Client: My starting design is a 63-residue minibinder against a bacterial Pleckstrin homology domain-containing protein.

The design: DYYDEENGFSFDELVEILRLAIEQYRKNGYTSDSSIEKQGIRFFGKDMYLKLKKELEKRLAAQ

The target: MTNNRVTVTDRHLVIEPVGLDKFWSLTRRLRFPLESVRGATHDPGMRDEPKGWRGPGLGLPGKLSGTFHSGGTKQFWNISGYERAVVITLSPDERFDRVVITVDDPHETVRTINGSAGGQ

Computed backbone of the complex, before any changes:
């Protein structure tokens, strides 16, 4: 099962694929400055989003792990299905423009990220 | 294939990841050698996949 651990520290958003998802995404963890985080949403509608072309990582029916390129953007995906998908939007100067991940509790994850991204 | 300390995987780890990925592909309907090869190339890129496949085949033959 795909899952990602999301941690907000004093200065960073940390995203860690759990267990074998480190292998499928070829990523042990991602770290972004909180000032680079534009926002997060729980968005099952990402099932309709054009994914573009897939770079390194595992793809299976219903599972997307790794780097994706769409519309001039670079995105990290690590999901199984879309019901628990959280989309995190980042500033243009980061390695990824968007991060799309499955989490255990999308509402709590979104609340934590948005509350920590500073004065909106 | 650059990996920093937080995202690095050794060659030995990548060979094991390929072995595990082939199992996942087979479980999910990729049963021909050509379909598995296409997925492995998509996963790792062609040059890395070929290096990993060669080593994996060597290890399997030694069992």
């Amino acid at each position: 099962m795909t899952n990602n651990r999301v941690t907000v520290t004093d200065r960073h958003l940390v995203i860690e694929p759990v267990g074998l998802d480190k292998f499928w995404s070829l990523t042990r963890r991602l770290r972004f400055p909180l000032e680079s985080v534009r926002g997060a949403t729980h968005d099952p509608g990402m099932r309709d989003e054009p994914k573009g072309w897939r770079g390194p990582g595992l793809g299976l029916p219903g599972k997307l792990s790794g780097t994706f390129h769409s519309g001039g953007t670079k995105q990290f995906w690590n999901i199984s299905g879309y019901e628990r998908a959280v989309v995190i939007t980042l500033s243009p100067d980061e390695r990824f423009d968007r991060v799309v991940i499955t989490v255990d509790d999308p509402h709590e994850t979104v609340r934590t990220i948005n509350g920590s991204a500073g004065g909106q | 294939d650059y990996y920093d300390e937080e995202n690095g995987f050794s060659f030995d780890e990548l060979v094991e990841i390929l072995r595990l990925a082939i199992e996942q592909y087979r479980k999910n309907g990729y049963t021909s050698d050509s379909s598995i090869e296409k997925q492995g190339i998509r996963f790792f890129g062609k040059d890395m996949y070929l290096k990993l496949k060669k080593e994996l085949e060597k290890r399997l033959a030694a069992q």

How does it sit?

Consultant: Every structure and binding effect here is a computational prediction, not a measurement. The binder's loop from E6 to F9 follows a target loop. E6 forms salt bridges with target R29 and R31, N7 and G8 make hydrogen bonds along that stretch, and F9 rests against target F23, L26 and R28.

On the binder's first helix, E13 pairs with target R28. Binder I17, L20 and Q24 together cover the hydrophobic target residues F23, W24 and L26, while Y25 and N28 lie near target L60. On the second helix, F43 contacts target W24, L26, G57 and L58, and R42 sits beside the similarly charged target R54. This design begins as the current lead.

Client: The first trial makes binder edits L20->Y and Q39->N. Keep or toss, binding-wise?

Consultant: Toss; predicted binding worsens greatly. Binder L20 lies against target F23 and W24, whereas Q39, on the second helix, only grazes target R54 and G59. The variant has no reliable placement, and this pair alone cannot tell us which edit is responsible.

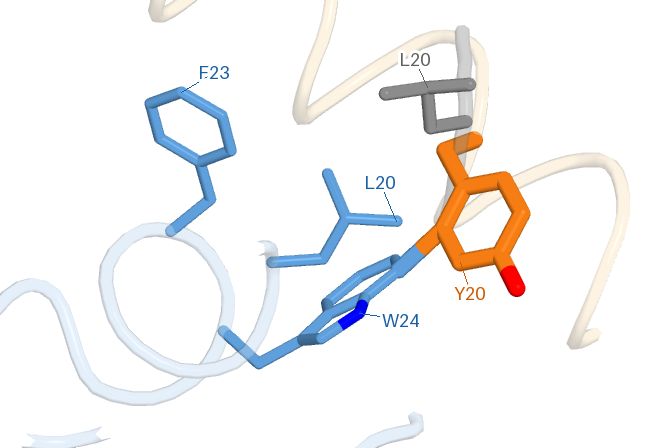
Binder edit L20->Y is shown with the old side chain in gray, the new one in orange, and target L20, F23 and W24 in blue. The close-ups each come from a single predicted structure, whose polar contacts are dashed; the discussion ignores those that don't recur across predictions.

Client: Is the F43->V variant a stronger or weaker binder than the current lead?

Consultant: Much weaker, as predicted. Besides packing its ring among hydrophobic residues, F43 shares a backbone-to-backbone hydrogen bond with target G57. No dependable complex emerges with valine, which is probably too short to span that surface.

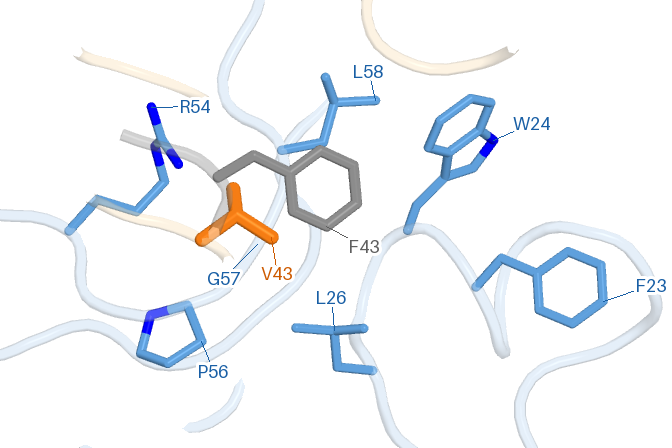
Binder edit F43->V is shown with target F23, W24, L26, G57 and L58.

Client: Do E6->H and F43->Y together make this a weaker binder of the target?

Consultant: Yes, far weaker in the prediction. Histidine removes the negative charge facing target R29 and R31, and tyrosine adds a hydroxyl to a ring in largely nonpolar surroundings. Either could matter, but the variant's position is too uncertain to read new contacts.

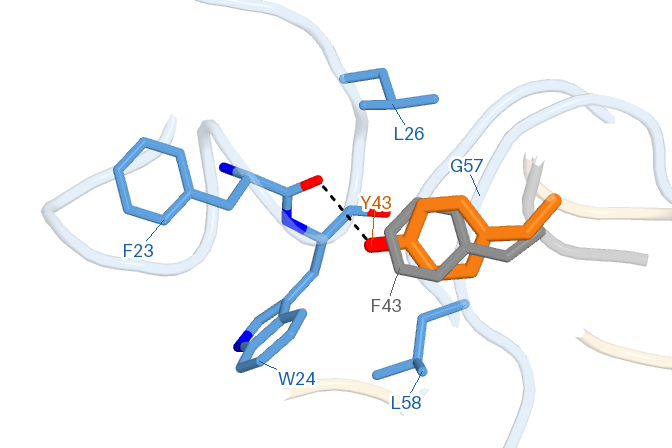
Binder edit F43->Y appears beside target F23, W24, L26, G57 and L58.

Client: What is the impact of L20->V on binding strength?

Consultant: Predicted strength decreases sharply. Leucine reaches both target F23 and W24, while valine retains only W24. The lost contact may contribute, as may valine's branching next to the backbone, which suits a helix poorly.

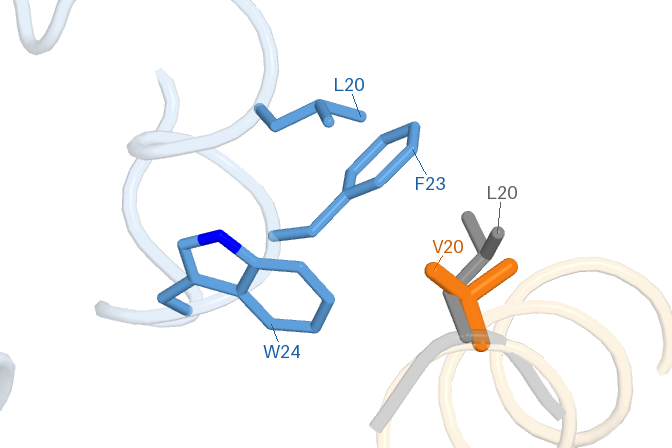
Binder edit L20->V is shown with the target's own L20, F23 and W24.

Client: F43->L: keep or toss?

Consultant: Toss; computed binding worsens, though less than with valine there. Leucine preserves the contacts with target L26, G57 and L58, including the backbone hydrogen bond, but loses W24. Binder Q39 gains a hydrogen bond to target R54, which apparently does not make up for the missing ring.

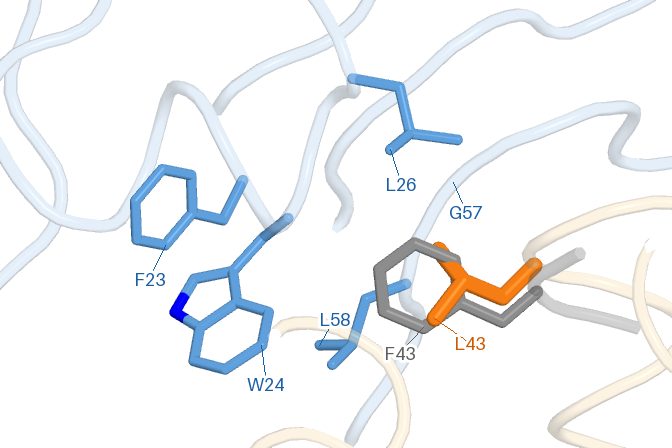
Binder edit F43->L is drawn among target F23, W24, L26, G57 and L58.

Client: Is F9->V stronger or weaker than the current lead?

Consultant: It is predicted to be much weaker. From its loop, F9 touches target F23, L26 and R28, linking the hydrophobic patch to the hydrogen-bonded stretch. The valine variant cannot be placed with confidence, which suggests that the loop relies on the ring's reach.

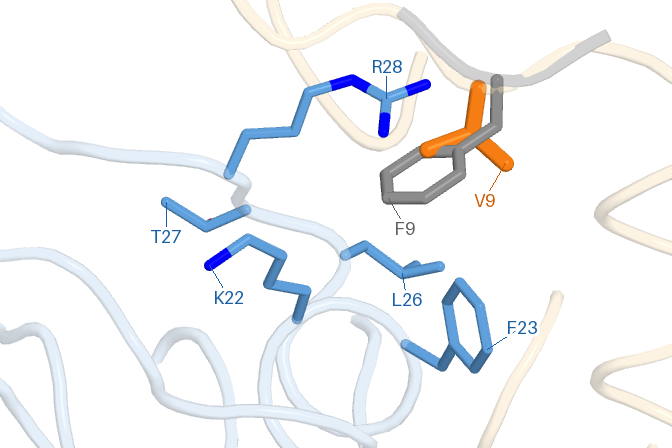
Binder edit F9->V is shown with target K22, F23, L26, T27 and R28.

Client: Does E6->D weaken binding?

Consultant: No, predicted binding is about unchanged, and the current lead stays. The shorter aspartate gives up the salt bridges to target R29 and R31 and merely brushes R28. Those bridges seem to add little, perhaps because water competes for the charges.

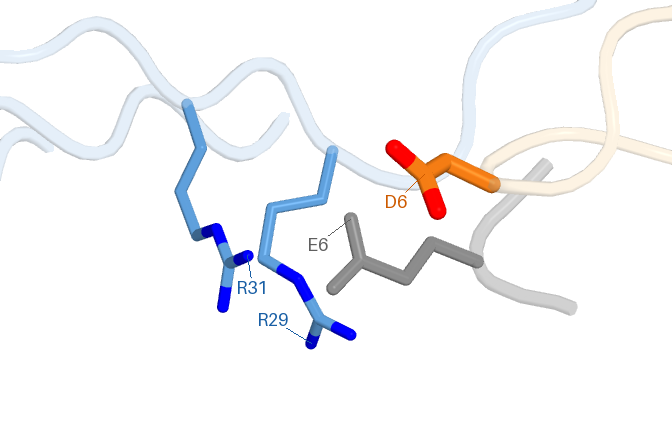
Binder edit E6->D appears with target R29 and R31.

Client: How does E13->F affect binding strength?

Consultant: Modelled strength decreases greatly. The edit replaces the first helix's salt bridge to target R28 with a bulky ring, and no trustworthy arrangement results. The ring might crowd its neighbours, so I would not assume that the lost charge is the cause.

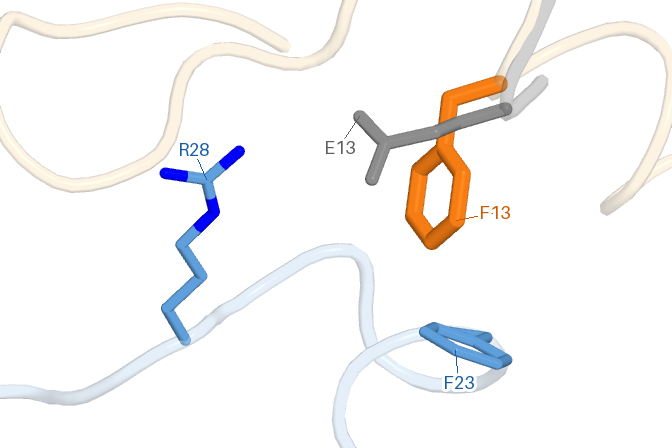
Binder edit E13->F is drawn beside target F23 and R28.

Client: F43->H: keep or toss, binding-wise?

Consultant: Toss; predicted binding is far worse. Yet histidine keeps the contacts with target W24, L26, G57 and L58 and adds a hydrogen bond to the W24 backbone. The contacts do not explain the drop. One possibility is the cost of stripping water from a polar ring.

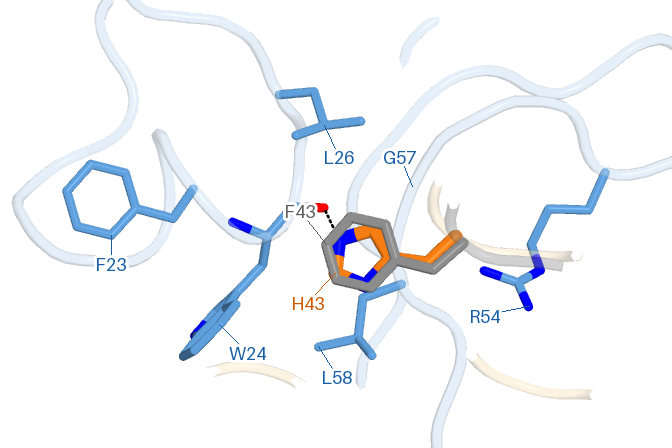
Binder edit F43->H is shown with target F23, W24, L26, G57 and L58.

Client: Is the L14->F variant stronger or weaker?

Consultant: Neither; it is predicted to be about on par with the current lead and is not carried forward. L14, on the first helix, hardly reaches target L26. Phenylalanine settles against it, but the added contact brings no clear benefit.

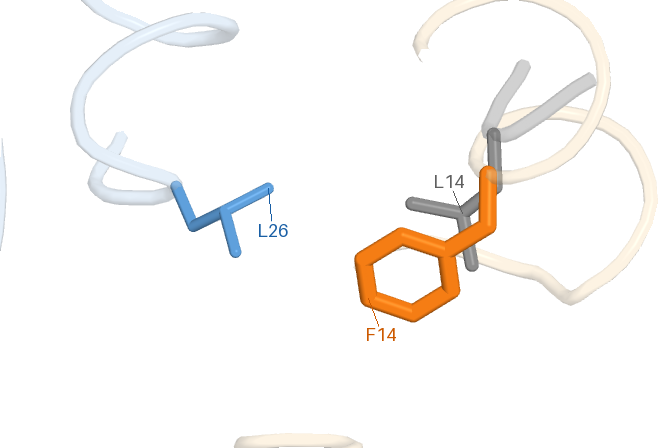
Binder edit L14->F appears next to target L26.

Client: Does combining E6->D with L20->A make a weaker binder?

Consultant: Yes, weaker by prediction. Aspartate keeps the salt bridge to target R31 but loses R29, and alanine keeps target W24 but loses F23. Since E6->D alone changes little, L20->A is the likelier cause. The setback is milder than with valine, possibly because alanine suits a helix better.

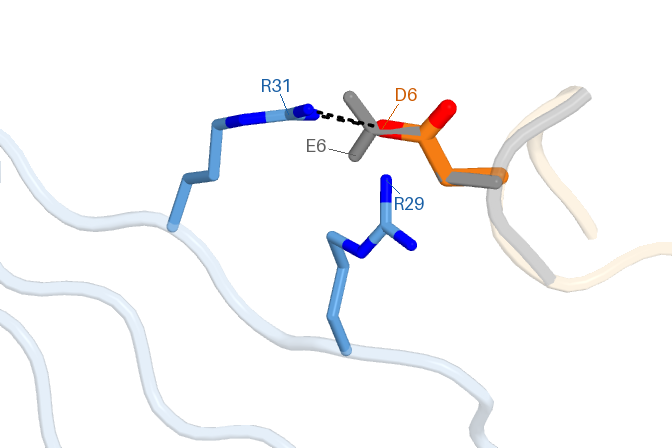
Binder edit E6->D is drawn with target R29 and R31.

Client: What is the impact of L20->Y by itself?

Consultant: Expected binding strength falls steeply, so this edit does harm even without Q39->N. Leucine's fit against target F23 and W24 gives way to an unresolved placement. I infer that tyrosine is too bulky or too polar for that spot.

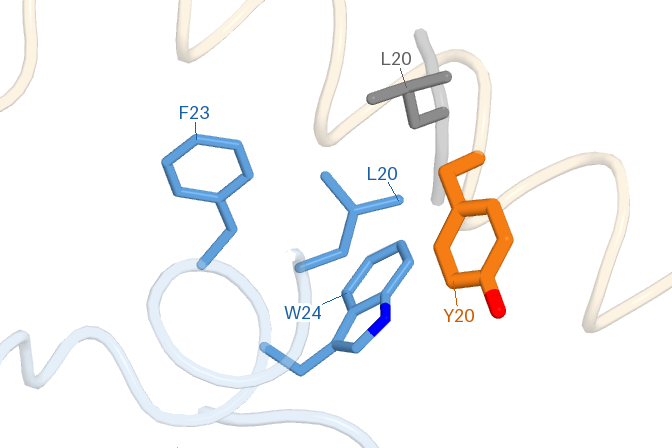
Binder edit L20->Y appears beside target L20, F23 and W24.

Client: Y2->L with E13->V: keep or toss?

Consultant: Keep; predicted binding improves, and this becomes the current lead. Binder position 2, in the opening loop, has no lasting target contact before or after. Position 13 trades its salt bridge with target R28 for a light touch on F23. These contacts do not explain the gain, and neither edit can take sole credit, but the bridge is evidently dispensable here.

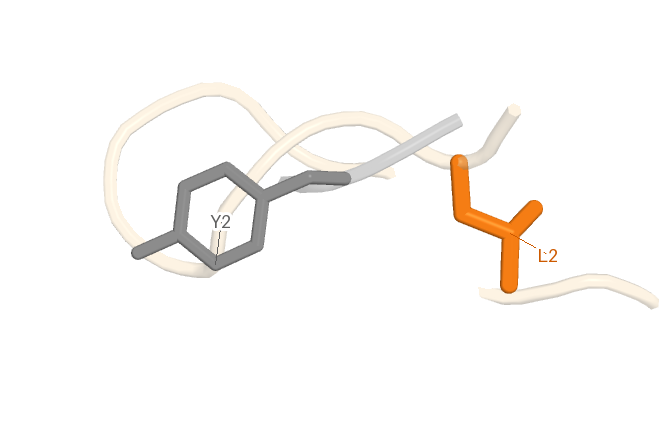
Binder edit Y2->L is shown with no target residue near enough to draw.

Client: Is a variant with E6->Q and F9->E stronger or weaker than this current lead?

Consultant: Far weaker, the prediction says. In the current lead, E6 only skims target R28 and R31, while F9 still lies against F23, L26 and R28. The variant has no credible docked position. Putting a charge on that hydrophobic patch is my main suspect, though the edits are not separated.

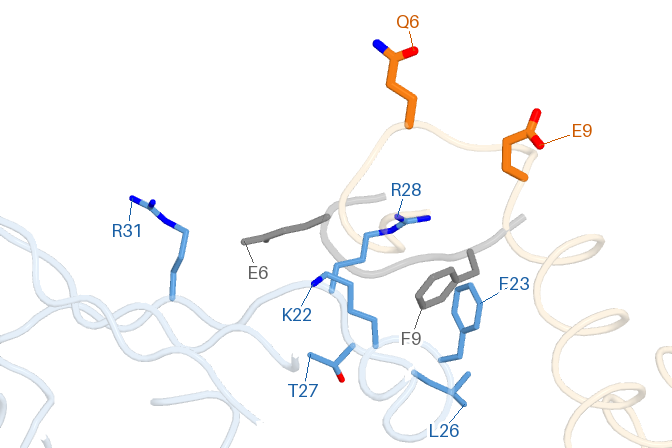
Binder edits F9->E and E6->Q are overlaid on the earlier design's pose, with target K22, F23, L26, T27, R28 and R31.

Client: Does F9->A make it a weaker binder?

Consultant: Yes, predicted binding is much weaker. A methyl group presumably cannot replace the ring's coverage of target F23, L26 and R28. As with valine there, the modelling finds no convincing way to seat the binder.

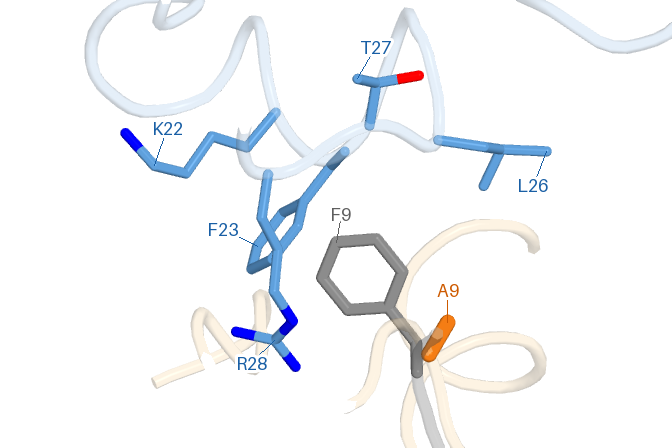
Binder edit F9->A is overlaid on the earlier design's pose, beside target K22, F23, L26, T27 and R28.

Client: What does F43->W do to binding strength?

Consultant: Computed strength decreases greatly. Tryptophan is aromatic too, but may be too large for the space phenylalanine occupies among target W24, L26, G57 and L58. Without a reliable structure for the variant, crowding remains an inference.

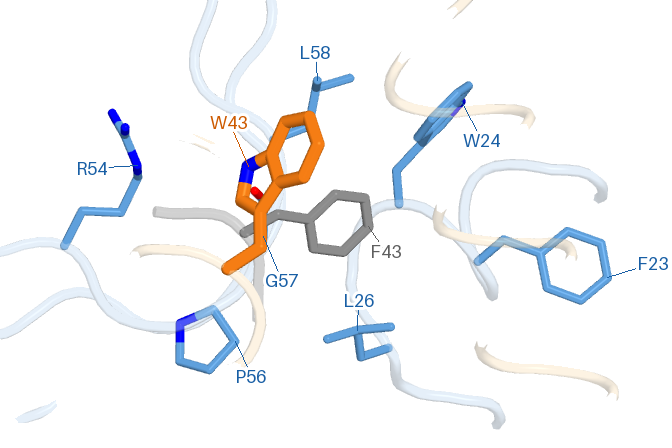
Binder edit F43->W is drawn among target F23, W24, L26, G57 and L58.

Client: F9->Y plus R42->A: keep or toss?

Consultant: Toss; modelled binding worsens. Tyrosine retains F9's packing and adds a hydrogen bond to the backbone of target K22. Alanine removes the positive charge near target R54 and lightly contacts G55, P56 and G57. Binder D1 also gains a salt bridge with target K74. These changes look helpful, so the contacts leave the loss unexplained, and either edit could be responsible.

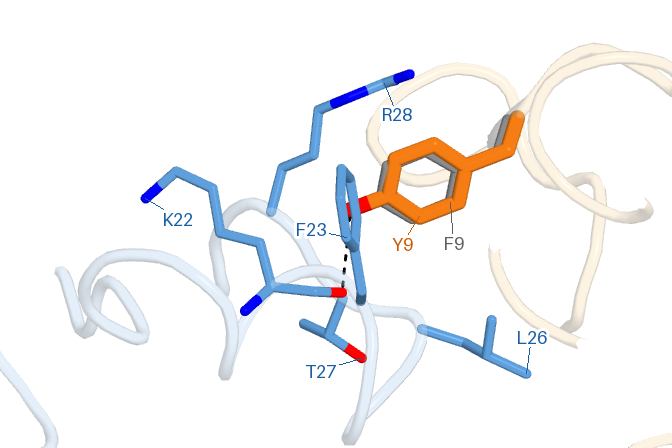
Binder edit F9->Y appears with target K22, F23, L26, T27 and R28.

Client: Is G8->A stronger or weaker than the current lead?

Consultant: Stronger in the prediction, so it is carried forward. Position 8 keeps its backbone hydrogen bond to target R28, while nearby binder E6 gains a backbone hydrogen bond to R28 and packing against target R29. Alanine is less flexible than glycine and may steady the loop in a shape that fits.

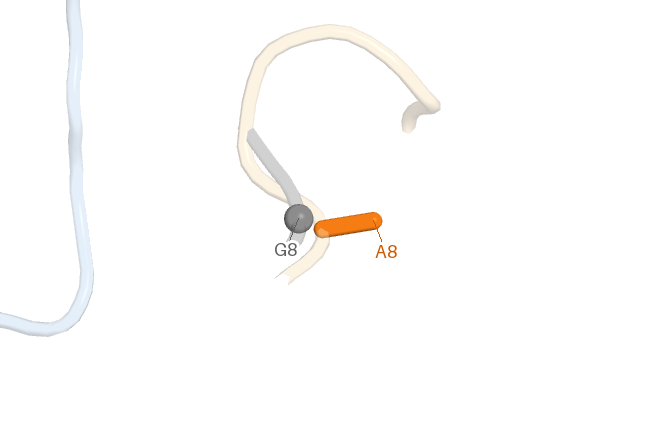
Binder edit G8->A is shown with no target residue close enough to include.

Client: Which design comes out best overall?

Consultant: The one carrying Y2->L, G8->A and E13->V. It is predicted to bind better than the start, with a confidently modelled interface. Binder F9, L20 and F43 keep their original partners, E6 forms salt bridges with target R29 and R31, and D4 forms one with target R95.

Its sequence: DLYDEENAFSFDVLVEILRLAIEQYRKNGYTSDSSIEKQGIRFFGKDMYLKLKKELEKRLAAQ

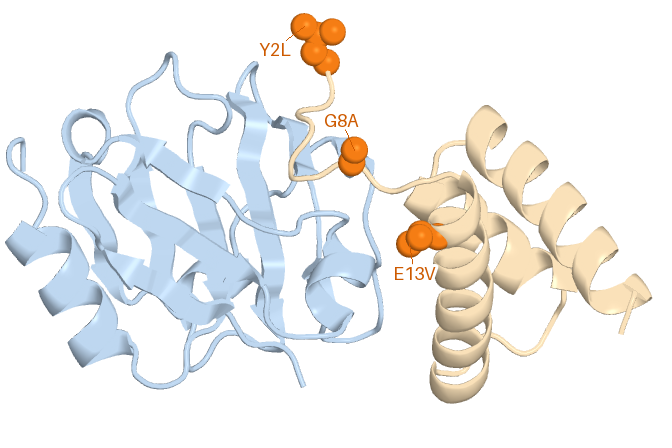
The whole final complex is shown with the target in pale blue, the binder in pale orange, and side chains that differ from the start as orange spheres.

Client: So what does this target want from a binder?

Consultant: The predictions favor closely fitted hydrophobic side chains at three binder positions: phenylalanine at 9 against target F23, L26 and R28; leucine at 20 across target F23 and W24; and phenylalanine at 43 among target W24, L26 and L58, with its backbone bonded to G57. Every variant that makes one of these smaller, larger or more polar fares worse, although some carry a second edit.

Around them, the predictions favor a binder loop that hydrogen-bonds along target R28 and R29, with alanine at position 8. Position 6 accepts either acidic residue, and 14 accepts leucine or phenylalanine. At 13, valine does well alongside leucine at 2, whereas phenylalanine is best avoided. Also avoid trading a nonpolar anchor for an extra hydrogen bond, since the variants that gain one at 9 or 43 are predicted to bind more weakly.